Side-chain replacements in a nanobody against a YchJ-like protein

The target was the YchJ-like middle NTF2-like domain-containing protein from Alphaproteobacteria: MSASCPCQSGKDFAACCQPFLESRALPETAEQLMRSRYSAYATKQLEYLKDTLWPRYQKSFSAVDTAAYLEQTQWVGLEILSTEKGLASDAIGSVLFCAKYIAQGKFGEQRELSLFKKRKGRWYYVEPLQEGSRL

The starting binder was a nanobody, numbered sequentially along its chain: QVQLVETGGGLVQPGGSLRLSCTASGFTIDDFTMNWVRQAPGKGLEWLSSIYPYTGSKTYADSVKGRFTISRDNAKNTLYLQMNSLQPDDTAVYFCARDLLPGFSGQFAKWGQGTQVTVSS

This is the structural model for those sequences.
């Protein structure tokens, strides 16, 4: 029995995010990175979340605070609403998404236009952008 | 130790202005998304504004857009909120807050003690 990917791509986990989370492959696009980071939140992969942050921010990553957050939050859905650039040949990209979660027994949503940049062949999450921004 | 200290609250007449400051220690504010949040009497928390670390991009809640301005001085490790055209329903305790780096949450942000803003004639 194959498990569906938490990122709700419609693919099996093994054919979608699992190779990235297990460091057997690198995401080729900003969207693949975004989906893999969502799957890392859903499966509580702290090291992956740290390692895929823009390098400057990795030193400020708090494993303790992040673990506490992940224990209180259950991620239950992801929808990719749009992308701009972020293809394998690009060095910058953005992904607009809506992620759904349960915290303290209540449903919530996180809507974000996220900036991604490629450095030395690897995609990283940089930060949110103001919705409506163009690259 | 991470610390956020808000100052600059007070009593102001309707239509008036205040500038709030939030001095951070134990971390560098331009490494994190920084936020302003308020809590009016008997109400829940209301997010007001964010400033993002890489681009310096700013976002605002509709309720304050055009009246409030978030900014920061990285050399002083200080976040600001310029509040103009204040009205009585802006009365609240105002907090600055730091997000967790790996995403939007607000629930695990580090918080200051808050500063009271009262708008009254």

All structures and binding effects described here were computed, not measured.

The first variant carried P102M in the binder's CDR3, where the proline backbone hydrogen-bonded to target R37 and Y41. It was predicted to bind about as tightly as the starting design, which remained the running best. Methionine lost both bonds and lay against target Y57, perhaps an even trade.

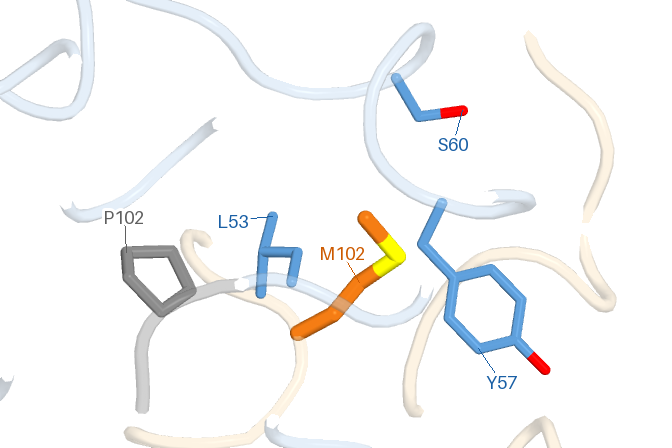
P102M near target L53, Y57 and S60, with the old binder laid onto the new pose, the old side chain gray, the new one orange and target residues blue. These views use one predicted model apiece and draw its polar contacts as dashes; the text follows the consensus of the predictions, so the two can differ.

Y54F altered a CDR2 tyrosine that packed against target W54, K117, V126 and E127, hydrogen-bonded to K117, and made backbone bonds with Y57 and E127. The prediction was a probable wash, and tyrosine stayed. Phenylalanine kept everything except the K117 hydrogen bond, suggesting that the hydroxyl contributed little.

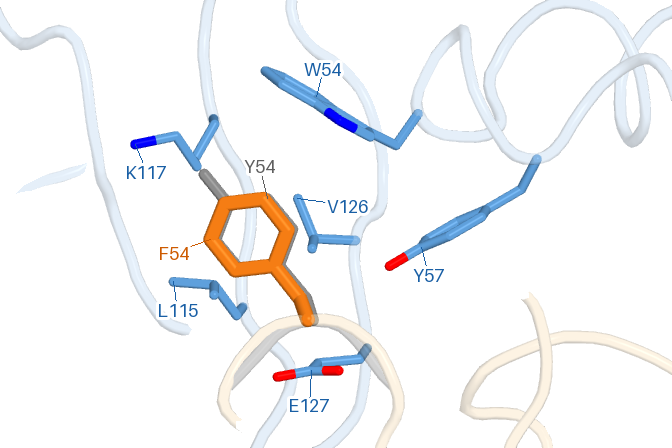
Y54F among target W54, Y57, K117, V126 and E127.

F104G removed a CDR3 ring that rested on target Q110. This variant was predicted to bind far better and became the running best. The glycine backbone hydrogen-bonded to target Y125, and binder Y52 gained contact with target L129. Shedding the side chain probably let the loop settle closer to the target's strands.

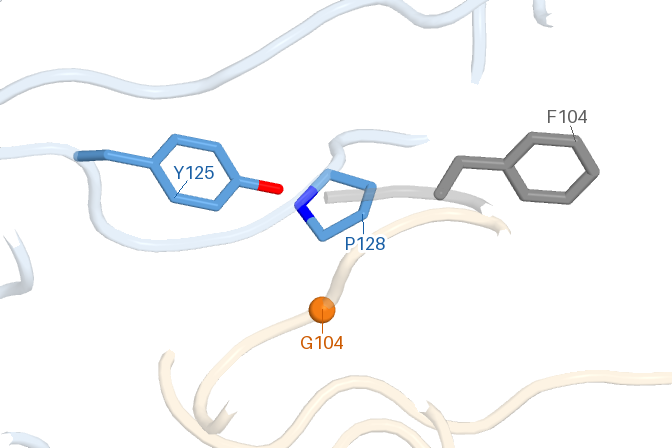
F104G beside target Y125 and P128, with the old binder laid onto the new pose.

A variant combining L100A and K110Y was built from the running best, in which L100 touched target D65 and Y69 and K110 formed a salt bridge with D65. It was the weaker binder in the model and was set aside. Alanine held no steady contact, while tyrosine packed against and hydrogen-bonded to target D65, whose salt bridge passed to binder R98. Either lost packing or altered charge pairing could have been responsible.

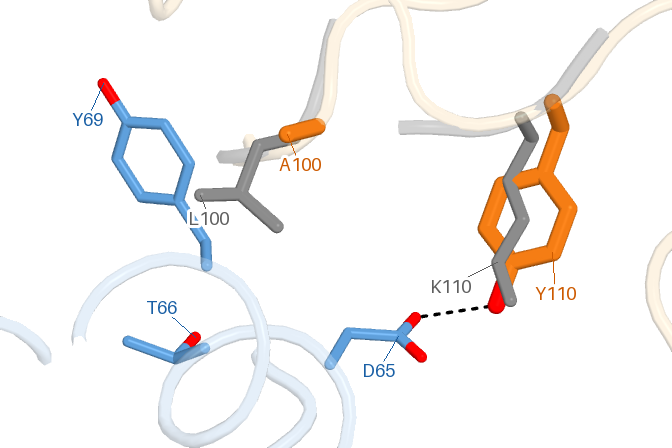
L100A and K110Y with target D65, T66 and Y69.

G104L put a side chain on the binder glycine whose backbone bonded to target Y125. The variant was predicted to bind far less tightly, so glycine was retained. Leucine leaned on target Y41, the Y125 bond moved to binder G103, and contacts with target Y57, F61 and L129 were lost across all three CDRs. Bulk here seemed to disturb the seating of the whole nanobody.

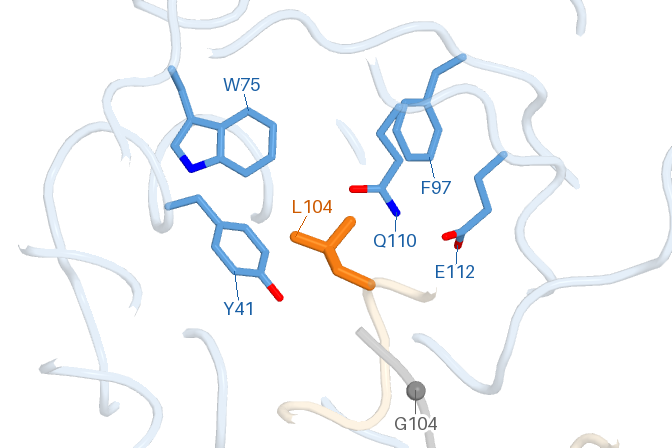
G104L near target Y41, W75, F97, Q110 and E112, with the old binder laid onto the new pose.

L101I changed the branching of a CDR3 leucine that touched target F61. The computed effect was about neutral, and the running best stood. Isoleucine kept that contact and added target L53, so either hydrophobic shape appeared acceptable.

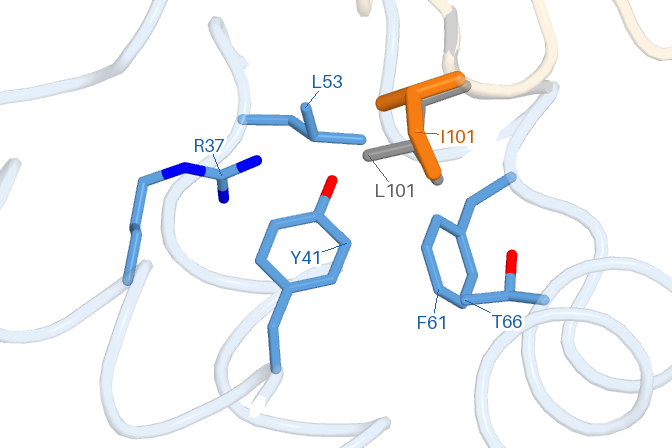
L101I among target R37, Y41, L53, F61 and T66.

Y54N and L100V together replaced the binder's ring against target W54, K117, V126 and E127 and its leucine against D65 and Y69. The variant was expected to bind worse and was dropped. Asparagine turned to target R56, valine kept only Y69, and binder Y52 lost contact with target E127. Reduced packing at either position could have explained the decline.

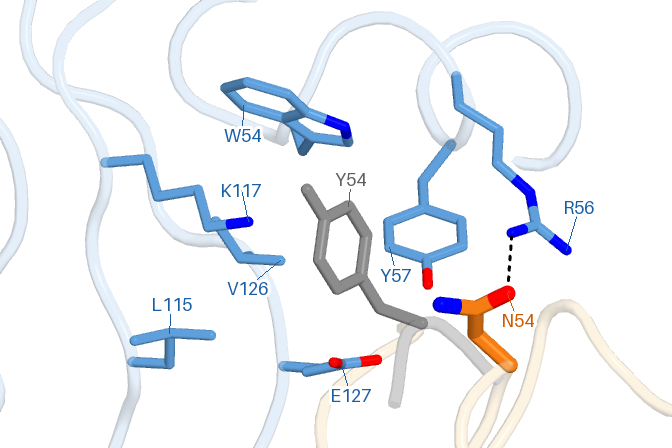
Y54N with target W54, R56, K117, V126 and E127.

T55S was made in CDR2 of the running best, whose threonine hydrogen-bonded to target E127 through backbone and side chain. The variant was modelled as the stronger binder and was carried forward alongside F104G. Serine made the same bonds, so the contacts did not explain the gain.

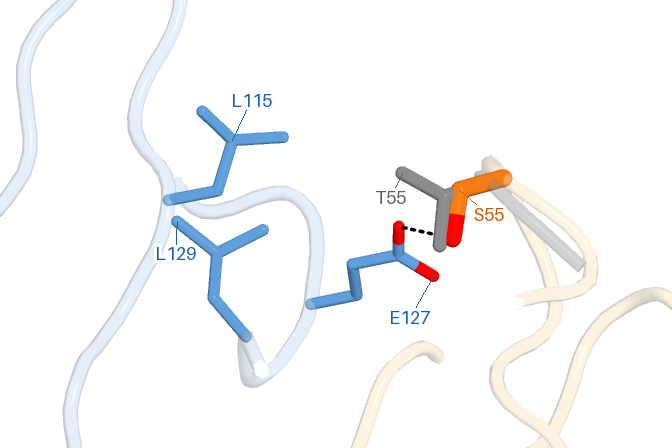
T55S beside target L115, E127 and L129.

Y54I was paired with Q107I, changing the binder tyrosine on target W54, K117, V126 and E127 and a CDR3 glutamine on target Y69. The pair was predicted to bind far less tightly and was not kept. I107 still touched target Y69, whereas I54 packed only against Y57 and retained a backbone bond to E127. The missing ring was a plausible cause, although this variant could not separate the replacements.

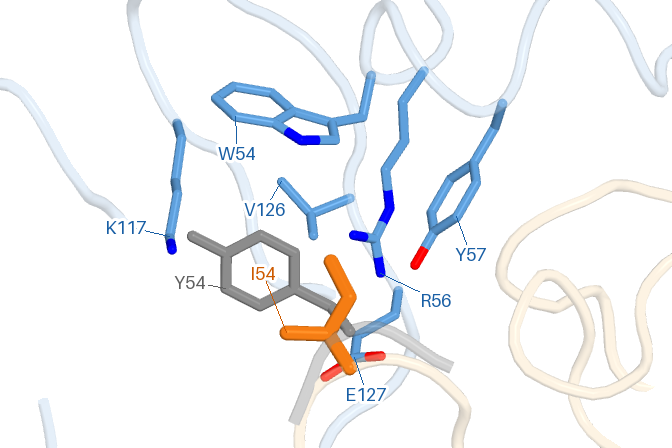
Y54I, from the paired variant, with target W54, Y57, K117, V126 and E127.

Y54I alone removed the same ring from its four target neighbours. A large impairment was predicted, and the running best was unchanged. Isoleucine touched target W54 and Y57 but no longer reached K117, V126 or E127. Since phenylalanine had been tolerated, the site probably required a broad aromatic face, beyond mere hydrophobicity.

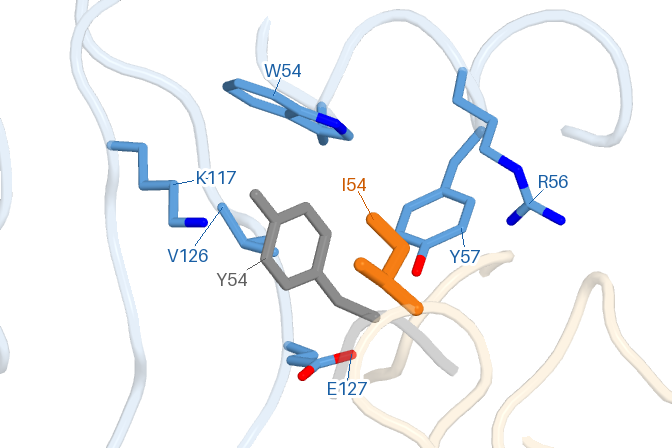
Y54I alone among target W54, Y57, K117, V126 and E127.

P53A and K110Y replaced a CDR2 proline lying against target Y57 and E127 and the binder lysine paired with target D65. The variant was computed to bind worse and was discarded. Alanine kept the Y57 contact and made a backbone bond to E127, tyrosine hydrogen-bonded to D65, and binder Y54 lost its packing against target K117. Both variants containing K110Y had fared worse, hinting that the lysine's salt bridge mattered, but neither isolated it.

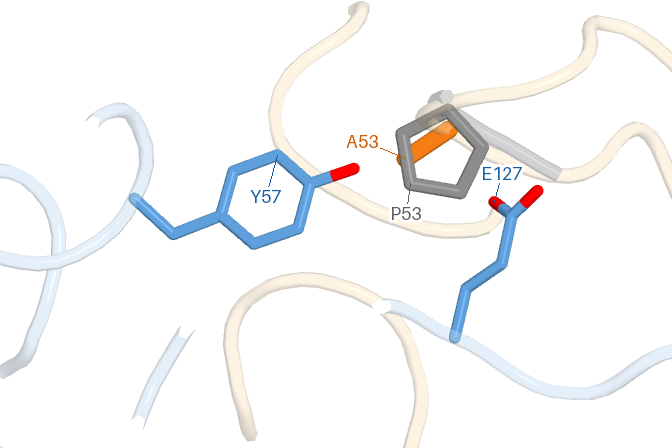
P53A beside target Y57 and E127.

Y54N was built singly from the running best, putting a small amide in place of the ring on target W54, K117, V126 and E127. It was by far the weaker binder in the prediction, and tyrosine remained. Asparagine contacted only target E127, which binder P53 ceased to touch. New polar contacts elsewhere apparently could not make up for the ring.

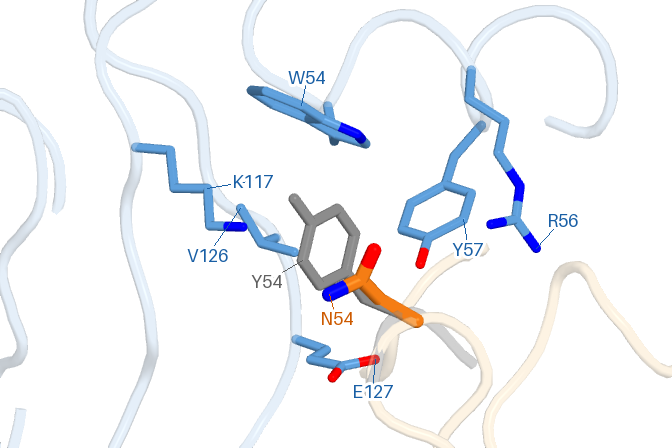
Y54N alone among target W54, Y57, K117, V126 and E127.

L101D introduced a charge at the binder leucine, which in the current running best touched target Y41, F61 and T66. The variant was expected to bind far less tightly and was rejected. Aspartate made only a hydrogen bond to target Y41, probably too little to repay the lost packing and the cost of stripping water from a carboxylate.

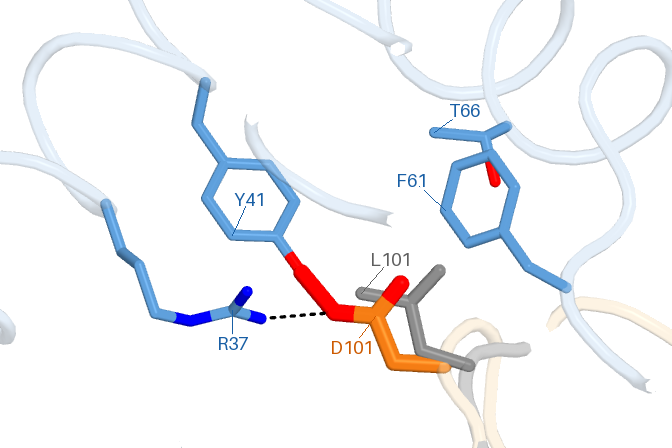
L101D with target R37, Y41, F61 and T66.

G104D placed an acid at the binder glycine bonded to target Y125. The model indicated a large impairment, and glycine stayed. Aspartate formed a salt bridge with target R37 and hydrogen bonds with Y41 and Y125, but sat near the like charge of target E112. Repulsion may have contributed, though the poor showing of phenylalanine and leucine suggested a broader need for glycine's small size or backbone freedom.

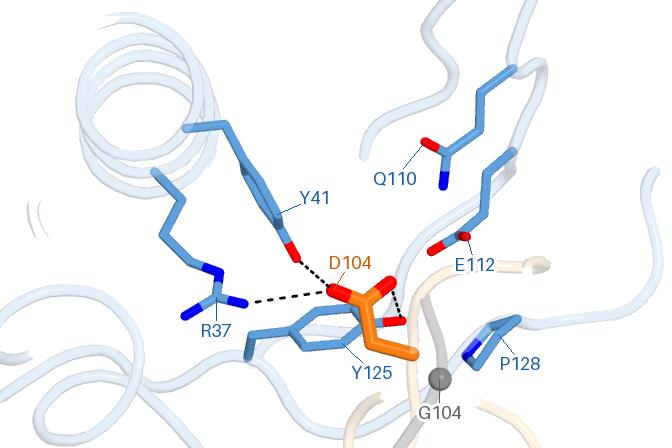
G104D among target R37, Y41, E112 and Y125.

F32N replaced a CDR1 ring resting on target S60. The variant was predicted to bind far worse and was not adopted. Asparagine hydrogen-bonded to that serine, but binder D31 lost both its bond and its packing there. The ring may have helped to hold its neighbour in place.

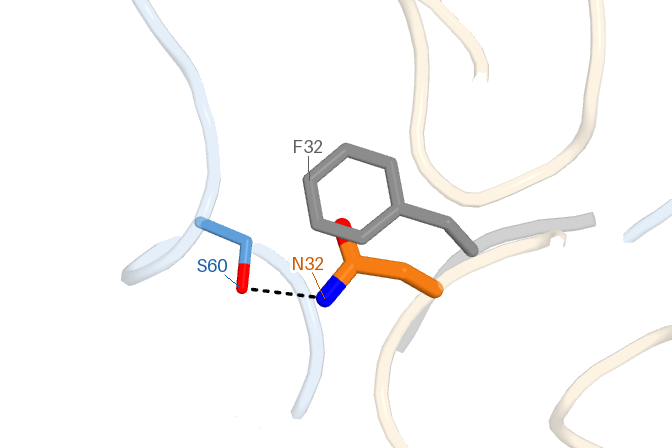
F32N beside target S60.

L101I and G106T were built together into the running best, where the leucine touched target Y41, F61 and T66 and the glycine only grazed target Q110. This variant was the stronger binder in the prediction and became the running best. Isoleucine met target L53, and threonine took over contact with target Y69 from binder Q107. Binder S105 traded a backbone bond to target Q110 for side-chain bonds to Q110 and E112, and binder D30 gained a salt bridge with target R56. Because L101I had been neutral in an earlier background, the gain plausibly arose from threonine or from the combination, but G106T was never tried alone.

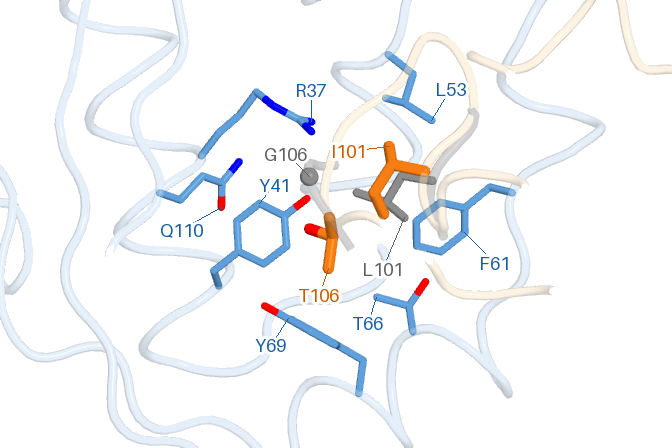
L101I and G106T with target Y41, L53, F61, T66, Y69 and Q110.

The best design overall carried T55S, L101I, F104G and G106T. It had a confidently modelled interface and was predicted to bind far better than the start. Its sequence was: QVQLVETGGGLVQPGGSLRLSCTASGFTIDDFTMNWVRQAPGKGLEWLSSIYPYSGSKTYADSVKGRFTISRDNAKNTLYLQMNSLQPDDTAVYFCARDLIPGGSTQFAKWGQGTQVTVSS

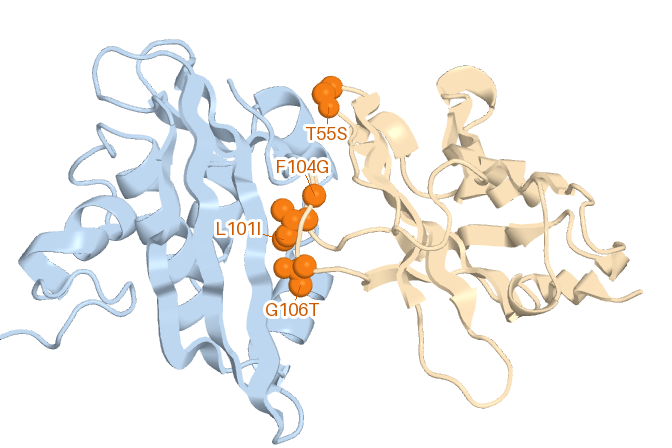
The final complex, with the target pale blue, the binder pale orange and side chains differing from the start shown as orange spheres.

Taken together, the predictions favored an aromatic ring at binder position 54, lying against target W54, K117, V126 and E127, with serine at 55 bonded to E127. In CDR1 they favored phenylalanine over asparagine at 32, beside the unvaried D30 and D31 that paired with target R56. In CDR3 they favored glycine at 104 near target Y125 and leucine or isoleucine at 101, with isoleucine plus threonine at 106 faring best, while position 102 accepted proline or methionine. Keeping binder P53, L100 and K110 was supported only by paired replacements. The choices to avoid, by these predictions, were a non-aromatic residue at 54, an acid at 101, and a bulky or acidic side chain at 104, even where it offered new polar contacts.